Nanobody replacements against a histidine-containing phosphotransfer protein

The target was a histidine-containing phosphotransfer protein from Myrtoideae.

Target sequence: MMDLINSFLRDGDNSMRDLADLLNARNVDFTKVTTAAHLIKGGGNSLGGCRVVAAARALINASFDQDKLRCETSHEWVVNEYYHFRDILRTLYQMERAVINNESRRRG

Starting nanobody, numbered sequentially along the chain: QVQLQESGGGLEQPGGSLRLSCATSGVGFIILLSGWYRQAPGKQRELVATFNIGGYARYADFVEGRFTISRDNAKNTVYLQMNGLRPEDTAVYYCHAGVLDLVSLEPEFYWGQGTQVTVSS

Computed backbone of the complex, before any changes:
């Protein structure tokens, strides 16, 4: 679980930067938009982030249709849901690290 | 269920100013992205400015610092302050909103009817 959270947060943070750059380009590379959105959708499914999955699916559909306007709106939805979910996951990670540290201080 | 109403267009002199307004009405949504687009006769509709849910504005290169997009969240109204108007700014200006329907959790897209901006040559 903690390894999945770390991997998702790393990939998600990178995907947020990549999506912003891709959608700011004069000519949008929709294949790369789809790839970035799929990483978010897959990680969201694995970690139970239903809202971020819904937003990522909307972006994938907009990208499949090569509809830049829908991609821009769906991207904003992904960004909002990703950072909200990221805060939840960071909280879970910090709580788990605190439990592990208490067990280590007890020296089993 | 969402409706966009533009206002504030008109005739102006070069170097003059206009303020466009776009009021959004309806319930059960949040605005994810607001934008202003323009279309001159015989030309393609082009982006002028966007304003995202986080409050960040983006502008097309041709704006060159002359226009400012802003939002009054209490009134669900987006503005485009247009200064330093030029004859090439003559176009129909459209507001656009990408929204999230809070019931269906699906994005929806709306355009206003357009408001004419004419800058005399």
């Amino acid at each position: 679980m903690m390894d999945l959270i770390n991997s998702f947060l790393r990939d998600g943070d990178n995907s947020m930067r990549d999506l912003a750059d891709l959608l700011n380009a004069r000519n949008v590379d929709f294949t790369k938009v789809t790839t970035a959105a799929h990483l978010i959708k897959g990680g969201g499914n694995s970690l139970g982030g239903c809202r971020v999955v819904a937003a990522a699916r909307a972006l994938i559909n907009a990208s499949f249709d090569q509809d830049k306007l829908r991609c821009e709106t769906s991207h904003e939805w992904v960004v909002n849901e990703y950072y909200h979910f990221r805060d939840i996951l960071r909280t879970l990670y910090q709580m788990e690290r605190a439990v592990i540290n208490n067990e280590s201080r007890r020296r089993g | 269920q969402v409706q966009l109403q533009e206002s504030g267009g008109g005739l102006e002199q070069p170097g003059g100013s206009l303020r466009l307004s776009c009021a959004t009405s309806g319930v059960g949504f949040i605005i994810l992205l607001s934008g202003w687009y323009r279309q001159a006769p015989g030309k393609q509709r082009e982006l002028v400015a966007t304003f995202n849910i986080g409050g960040y504005a983006r502008y097309a290169d041709f704006v060159e610092g002359r226009f400012t997009i802003s939002r009054d969240n209490a009134k669900n109204t987006v503005y485009l302050q247009m200064n330093g108007l030029r004859p090439e700014d003559t176009a129909v200006y459209y507001c656009h909103a990408g929204v999230l329907d809070l019931v269906s959790l699906e994005p929806e897209f709306y355009w206003g009817q357009g408001t004419q901006v004419t800058v005399s040559s």

All structures and changes in binding described here were predicted, not measured.

The first trial, L33F+F109I, was predicted to bind more weakly than the starting design. The binder's L33, in CDR1, had rested against target E72 and E76, and its F109, in CDR3, against target R70 and T73. The variant could not be placed reliably, so neither replacement could be singled out.

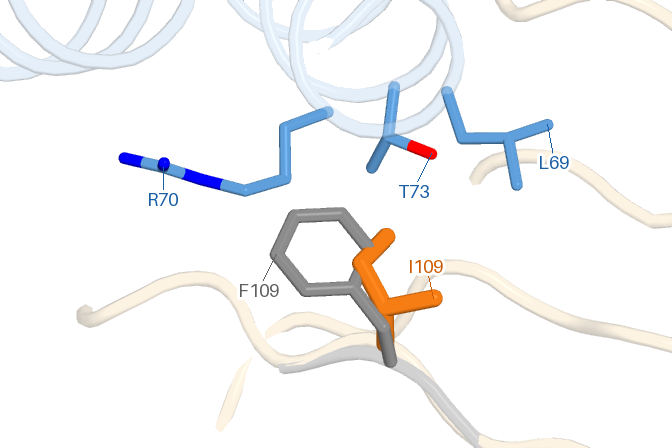
F109I overlaid on the earlier pose near target L69, R70 and T73, with the old side chain gray, the new one orange and target residues blue. Dashes in these pictures mark polar contacts in a single prediction; the text follows the consensus of the predictions, so the two can differ.

L100Y+F109T left predicted binding about unchanged and was not kept. In CDR3, tyrosine preserved the leucine's contact with target W77, while the small threonine only grazed target L69, R70 and T73. Either the phenylalanine ring had contributed little, or the two replacements offset each other.

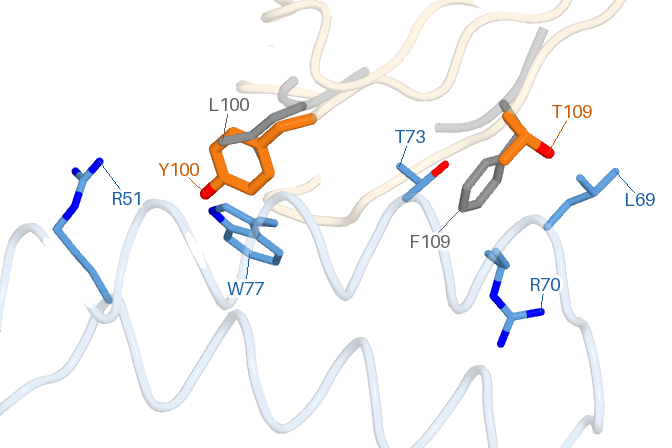
F109T and L100Y with target R51, L69, R70, T73 and W77.

L33H+G98T+L100I was predicted to bind more weakly. It put a polar ring where the binder had met target E72 and E76, added a side chain to a CDR3 glycine skirting target T73, and altered the branching beside target W77. No dependable pose emerged to show which mattered.

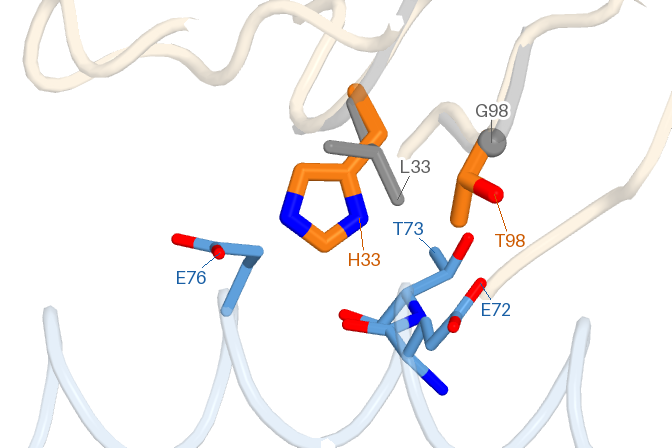
L33H and G98T overlaid on the earlier pose near target E72, T73 and E76.

L33T+F109W also gave weaker predicted binding, with no trustworthy pose. Threonine may have been too short to reach target E72 and E76, or tryptophan too bulky beside target R70 and T73.

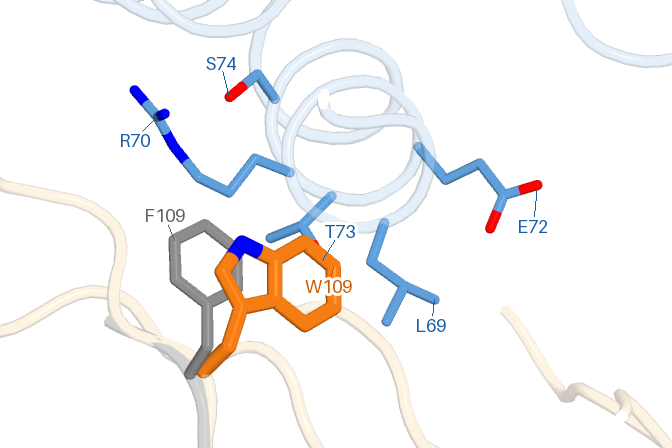
F109W overlaid on the earlier pose near target L69, R70 and E72 to S74.

F109L alone was predicted to bind far more tightly and became the working design. Leucine kept the contacts with target R70 and T73 and added target L69. A smaller, nonaromatic side chain probably fitted this stretch of helix better than the rigid ring.

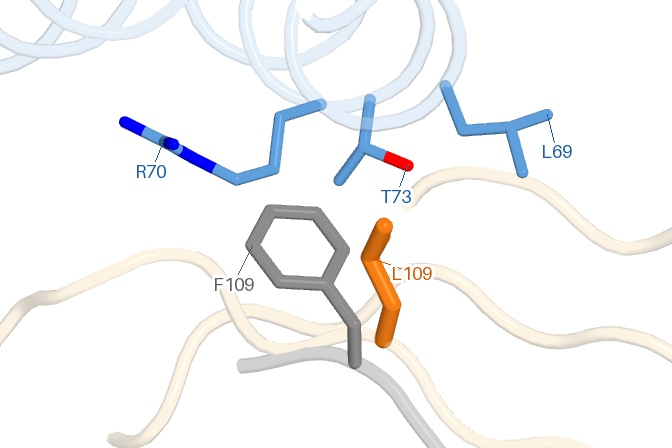
F109L with target L69, R70 and T73.

L105D, in CDR3, was predicted to bind far more weakly than the working design. The leucine had only brushed target W77, and the variant had no reliable pose. So light a contact did not explain so large a loss.

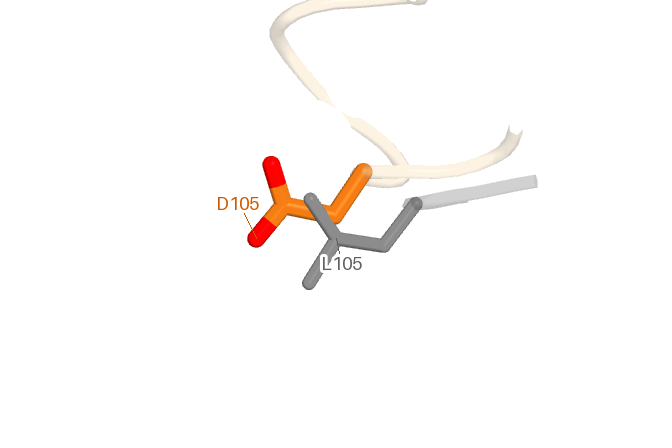
L105D overlaid on the earlier pose, with no target residue close enough to draw.

With V99I+L105D+P107T, predicted binding was again far weaker and the pose uncertain. In CDR3, V99 had lightly touched target T73, and P107 had sat against target A58 and W77. Since L105D had caused a large loss alone, this said little about the other replacements.

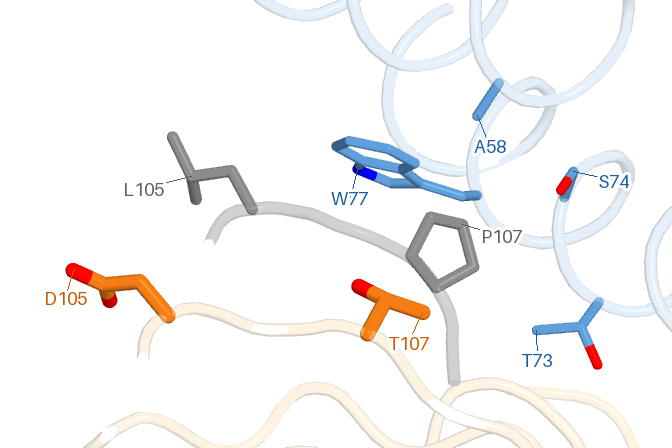
P107T and L105D overlaid on the earlier pose near target A58, T73, S74 and W77.

V99I+P107T, which left L105 intact, was still predicted to bind far more weakly and could not be placed with confidence. Proline restricts the backbone, so its removal may have loosened this version of the loop as well as disturbing contact with target A58 and W77.

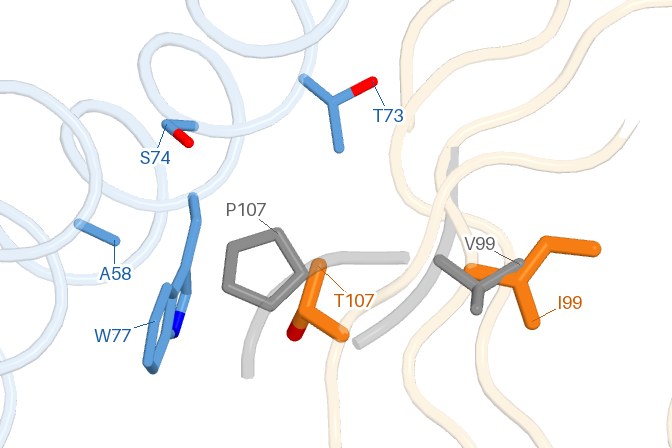
P107T and V99I overlaid on the earlier pose near target A58, T73, S74 and W77.

Far weaker binding was predicted for L33F+L109M. It introduced a ring beside target E72 and E76 and a longer, more flexible chain where leucine had met target L69, R70 and T73. Without a settled pose, their effects could not be separated.

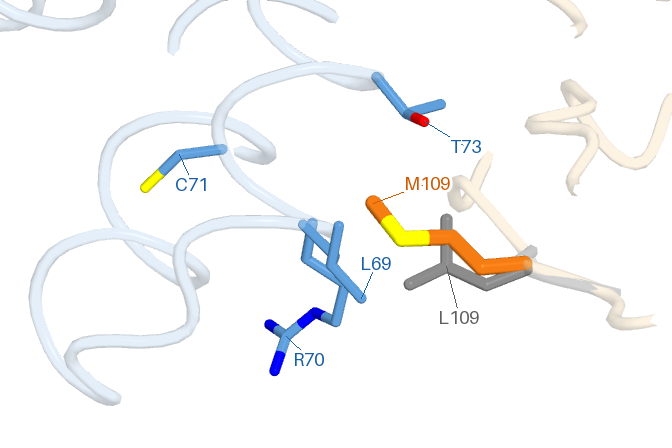
L109M overlaid on the earlier pose near target L69, R70, C71 and T73.

V99I by itself was predicted to bind more weakly. Isoleucine grazed target T73 just as valine had, so the contacts offered no explanation. The loss was smaller than with V99I+P107T, suggesting that the threonine had added to the damage in that background.

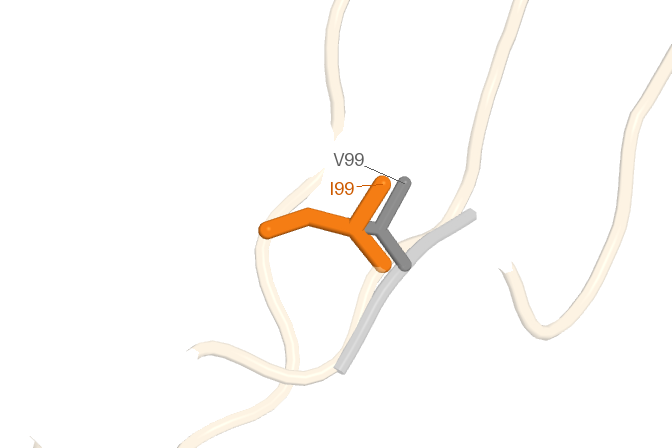
V99I, with no target residue close enough to draw.

L105D+E106D+L109N was predicted to bind more tightly and became the working design. The binder's D105 formed a salt bridge with target R51, while position 106 still made no lasting contact. N109 stayed against target L69 and traded the leucine's packing with target R70 and T73 for a hydrogen bond to T73. Binder H96 also gained contact with target L69, and binder P107 with target S74. Because L105D alone had been costly, the neighbouring replacements may have let CDR3 settle so that the aspartate could reach the arginine.

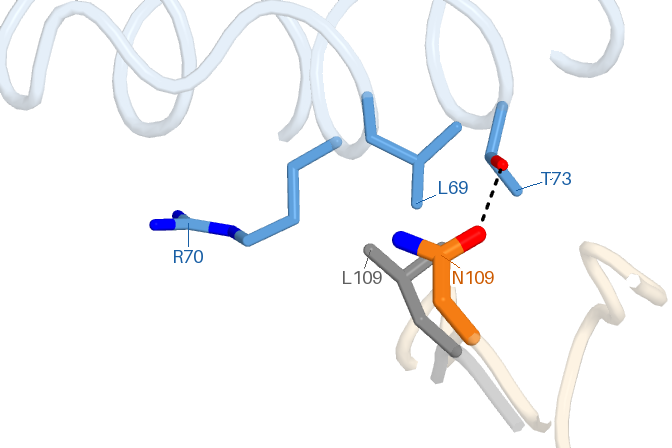
L109N with target L69, R70 and T73.

D105S+P107N was predicted to bind far more weakly, and no credible pose was found. Serine removed the charge paired with target R51, and asparagine displaced the proline lying against target A58, S74 and W77. Either loss could have been responsible.

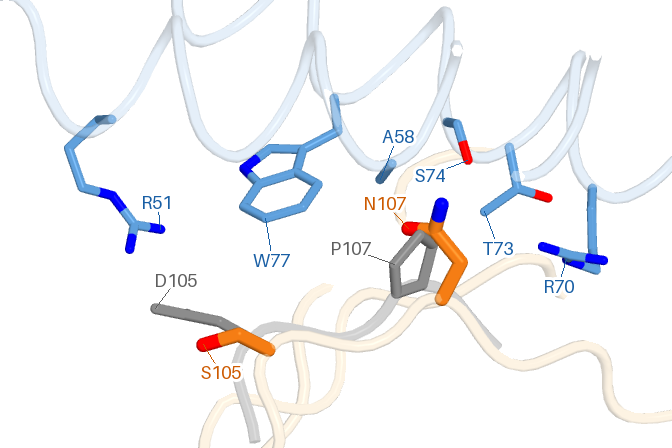
P107N and D105S overlaid on the earlier pose near target R51, A58, S74 and W77.

Y56R, in CDR2, made predicted binding far weaker and left the pose unresolved. The tyrosine had no persistent contact with the target, so the contacts did not account for this. It may have supported the binder's own loop.

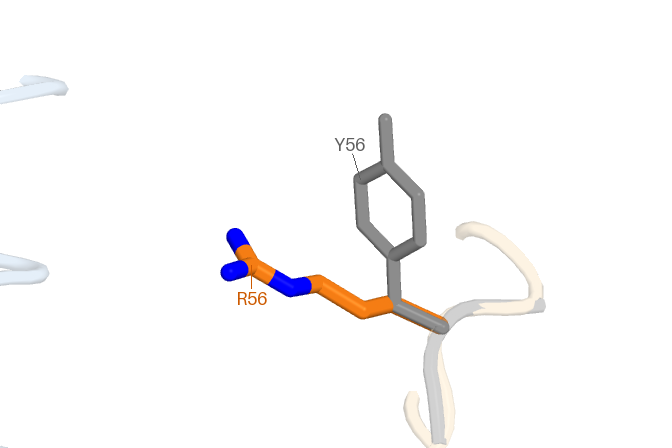
Y56R overlaid on the earlier pose, with no target residue close enough to draw.

Y56R+P107T was likewise predicted to bind far more weakly, without a reliable pose. Y56R alone had done as much, which masked any effect of replacing the proline beside target A58, S74 and W77.

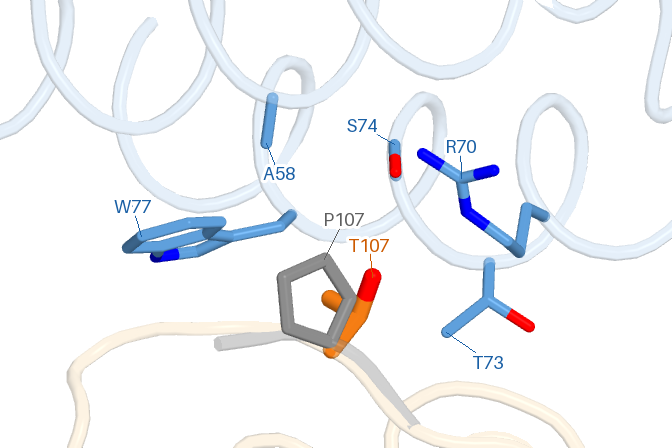
P107T overlaid on the earlier pose near target A58, R70, T73, S74 and W77.

D105Y+P107T was predicted to bind more tightly and was carried forward as the working design. Tyrosine gave up the salt bridge to target R51 and lay against target A54 and W77, a nonpolar surface suited to a ring. Threonine lost target A58, kept S74 and W77, reached T73 and hydrogen-bonded to S74. Binder R58 lost its packing against target N24 but kept the hydrogen bond. P107T had previously appeared only in weaker variants, so Y105 or the earlier CDR3 replacements may have accommodated it. Neither member of the pair could take sole credit.

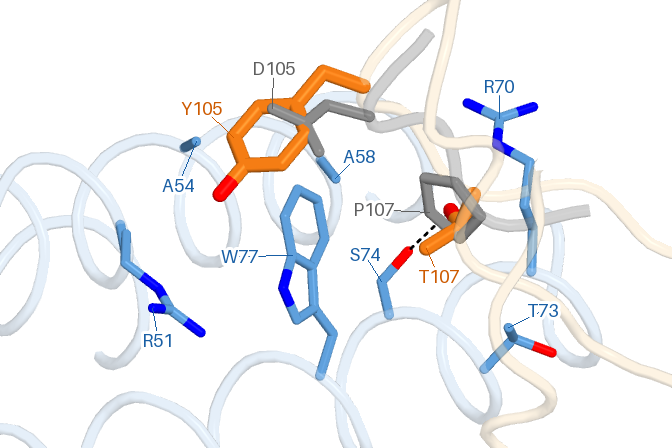
P107T and D105Y with target R51, A54, A58, T73, S74 and W77.

N52R+V99A was predicted to bind more weakly. In CDR2, arginine turned the asparagine's hydrogen bond with target E76 into a salt bridge, while alanine at 99 still skimmed target T73. Contact with target E76 passed from binder L33 to binder L32. The long arginine may have disturbed CDR1, or the loss of valine may have unsettled CDR3.

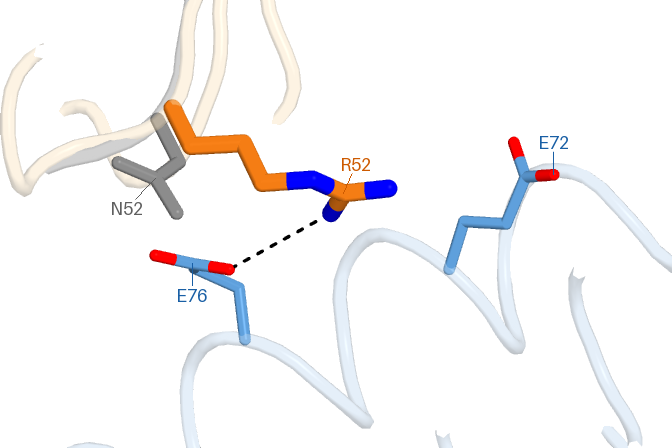
N52R with target E72 and E76.

For L32Q+L33S+N109Q, predicted binding was far weaker and no pose was dependable. Polar residues replaced both CDR1 leucines, which had covered target T73 and W77 and target E72 and E76, respectively. Glutamine also lengthened the side chain bonded to target T73. Lost nonpolar packing was a plausible but unisolated cause.

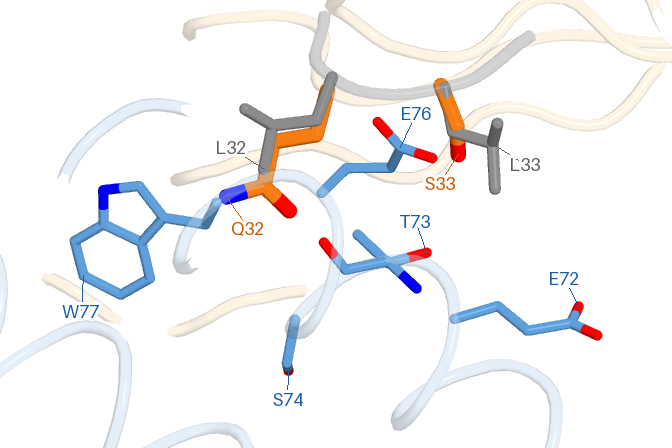
L32Q and L33S overlaid on the earlier pose near target E72, T73, S74, E76 and W77.

H96M made essentially no difference to predicted binding and was not adopted. At the base of CDR3, methionine leaned on target L69 as histidine had, suggesting that this contact did not require a ring.

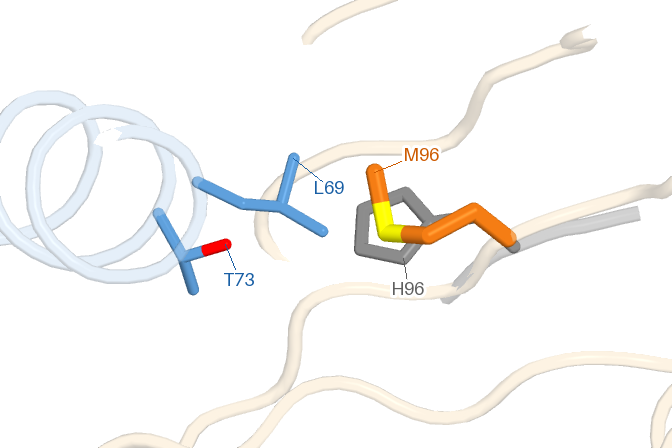
H96M with target L69 and T73.

G98A+T107S was predicted to bind far more weakly, with an uncertain pose. Alanine added a methyl group close to target T73, while serine removed one from the residue touching target T73, S74 and W77. Crowding at binder 98 or poorer packing at 107 could have been the cause, even though serine kept a hydroxyl.

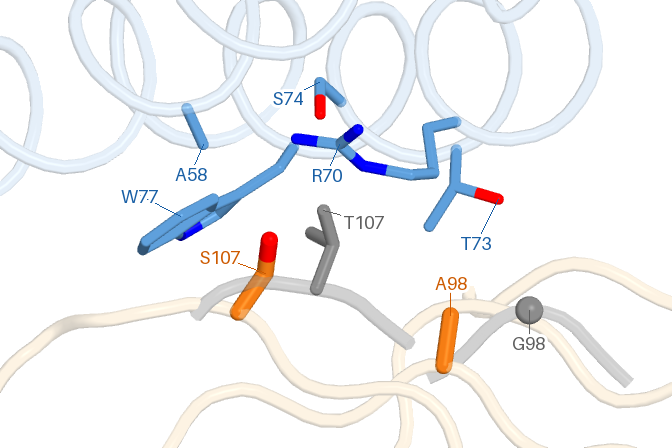
T107S and G98A with target A58, R70, T73, S74 and W77.

The best design overall came from the D105Y+P107T trial and differed from the start by L105Y+E106D+P107T+F109N. It was predicted to bind far more tightly than the starting nanobody, with a confidently modelled interface.

Final sequence: QVQLQESGGGLEQPGGSLRLSCATSGVGFIILLSGWYRQAPGKQRELVATFNIGGYARYADFVEGRFTISRDNAKNTVYLQMNGLRPEDTAVYYCHAGVLDLVSYDTENYWGQGTQVTVSS

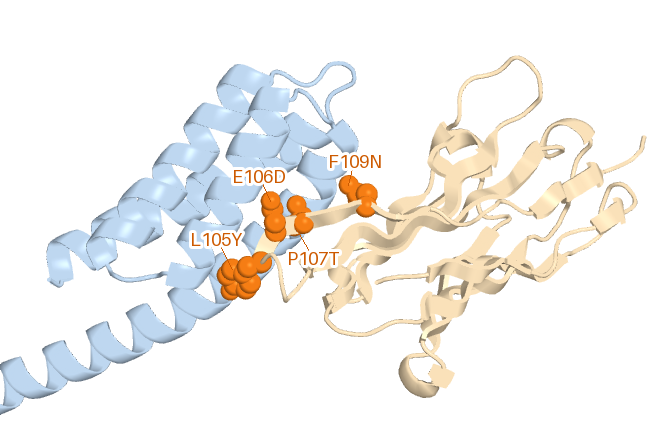
The final complex, with the target pale blue, the binder pale orange and side chains differing from the start as orange spheres.

The predictions favored a binder covering the target's helical face from L69 to W77, with nonpolar packing at both ends and short polar side chains between. Target W77 was met by binder L32, L100, Y105 and T107, with Y105 extending to target A54. Target L69 was met by binder H96, N109 and framework W111. Hydrogen bonds joined binder N109 to target T73, T107 to target S74, N52 to target E76 and R58 to target N24. At binder 109, leucine gave the clearest single gain over phenylalanine, and asparagine served well in combination. Methionine was tolerated at binder 96.

The predictions argued against Y56R and V99I, and for keeping binder L32, L33 and G98, although those three were only changed alongside other residues. Salt bridges were no guarantee of tighter predicted binding: the one to target R51 proved dispensable, and the one to target E76 came in a weaker variant. Replacements at binder 105 and 107 depended on the rest of CDR3, so the predictions favored judging that loop's residues together.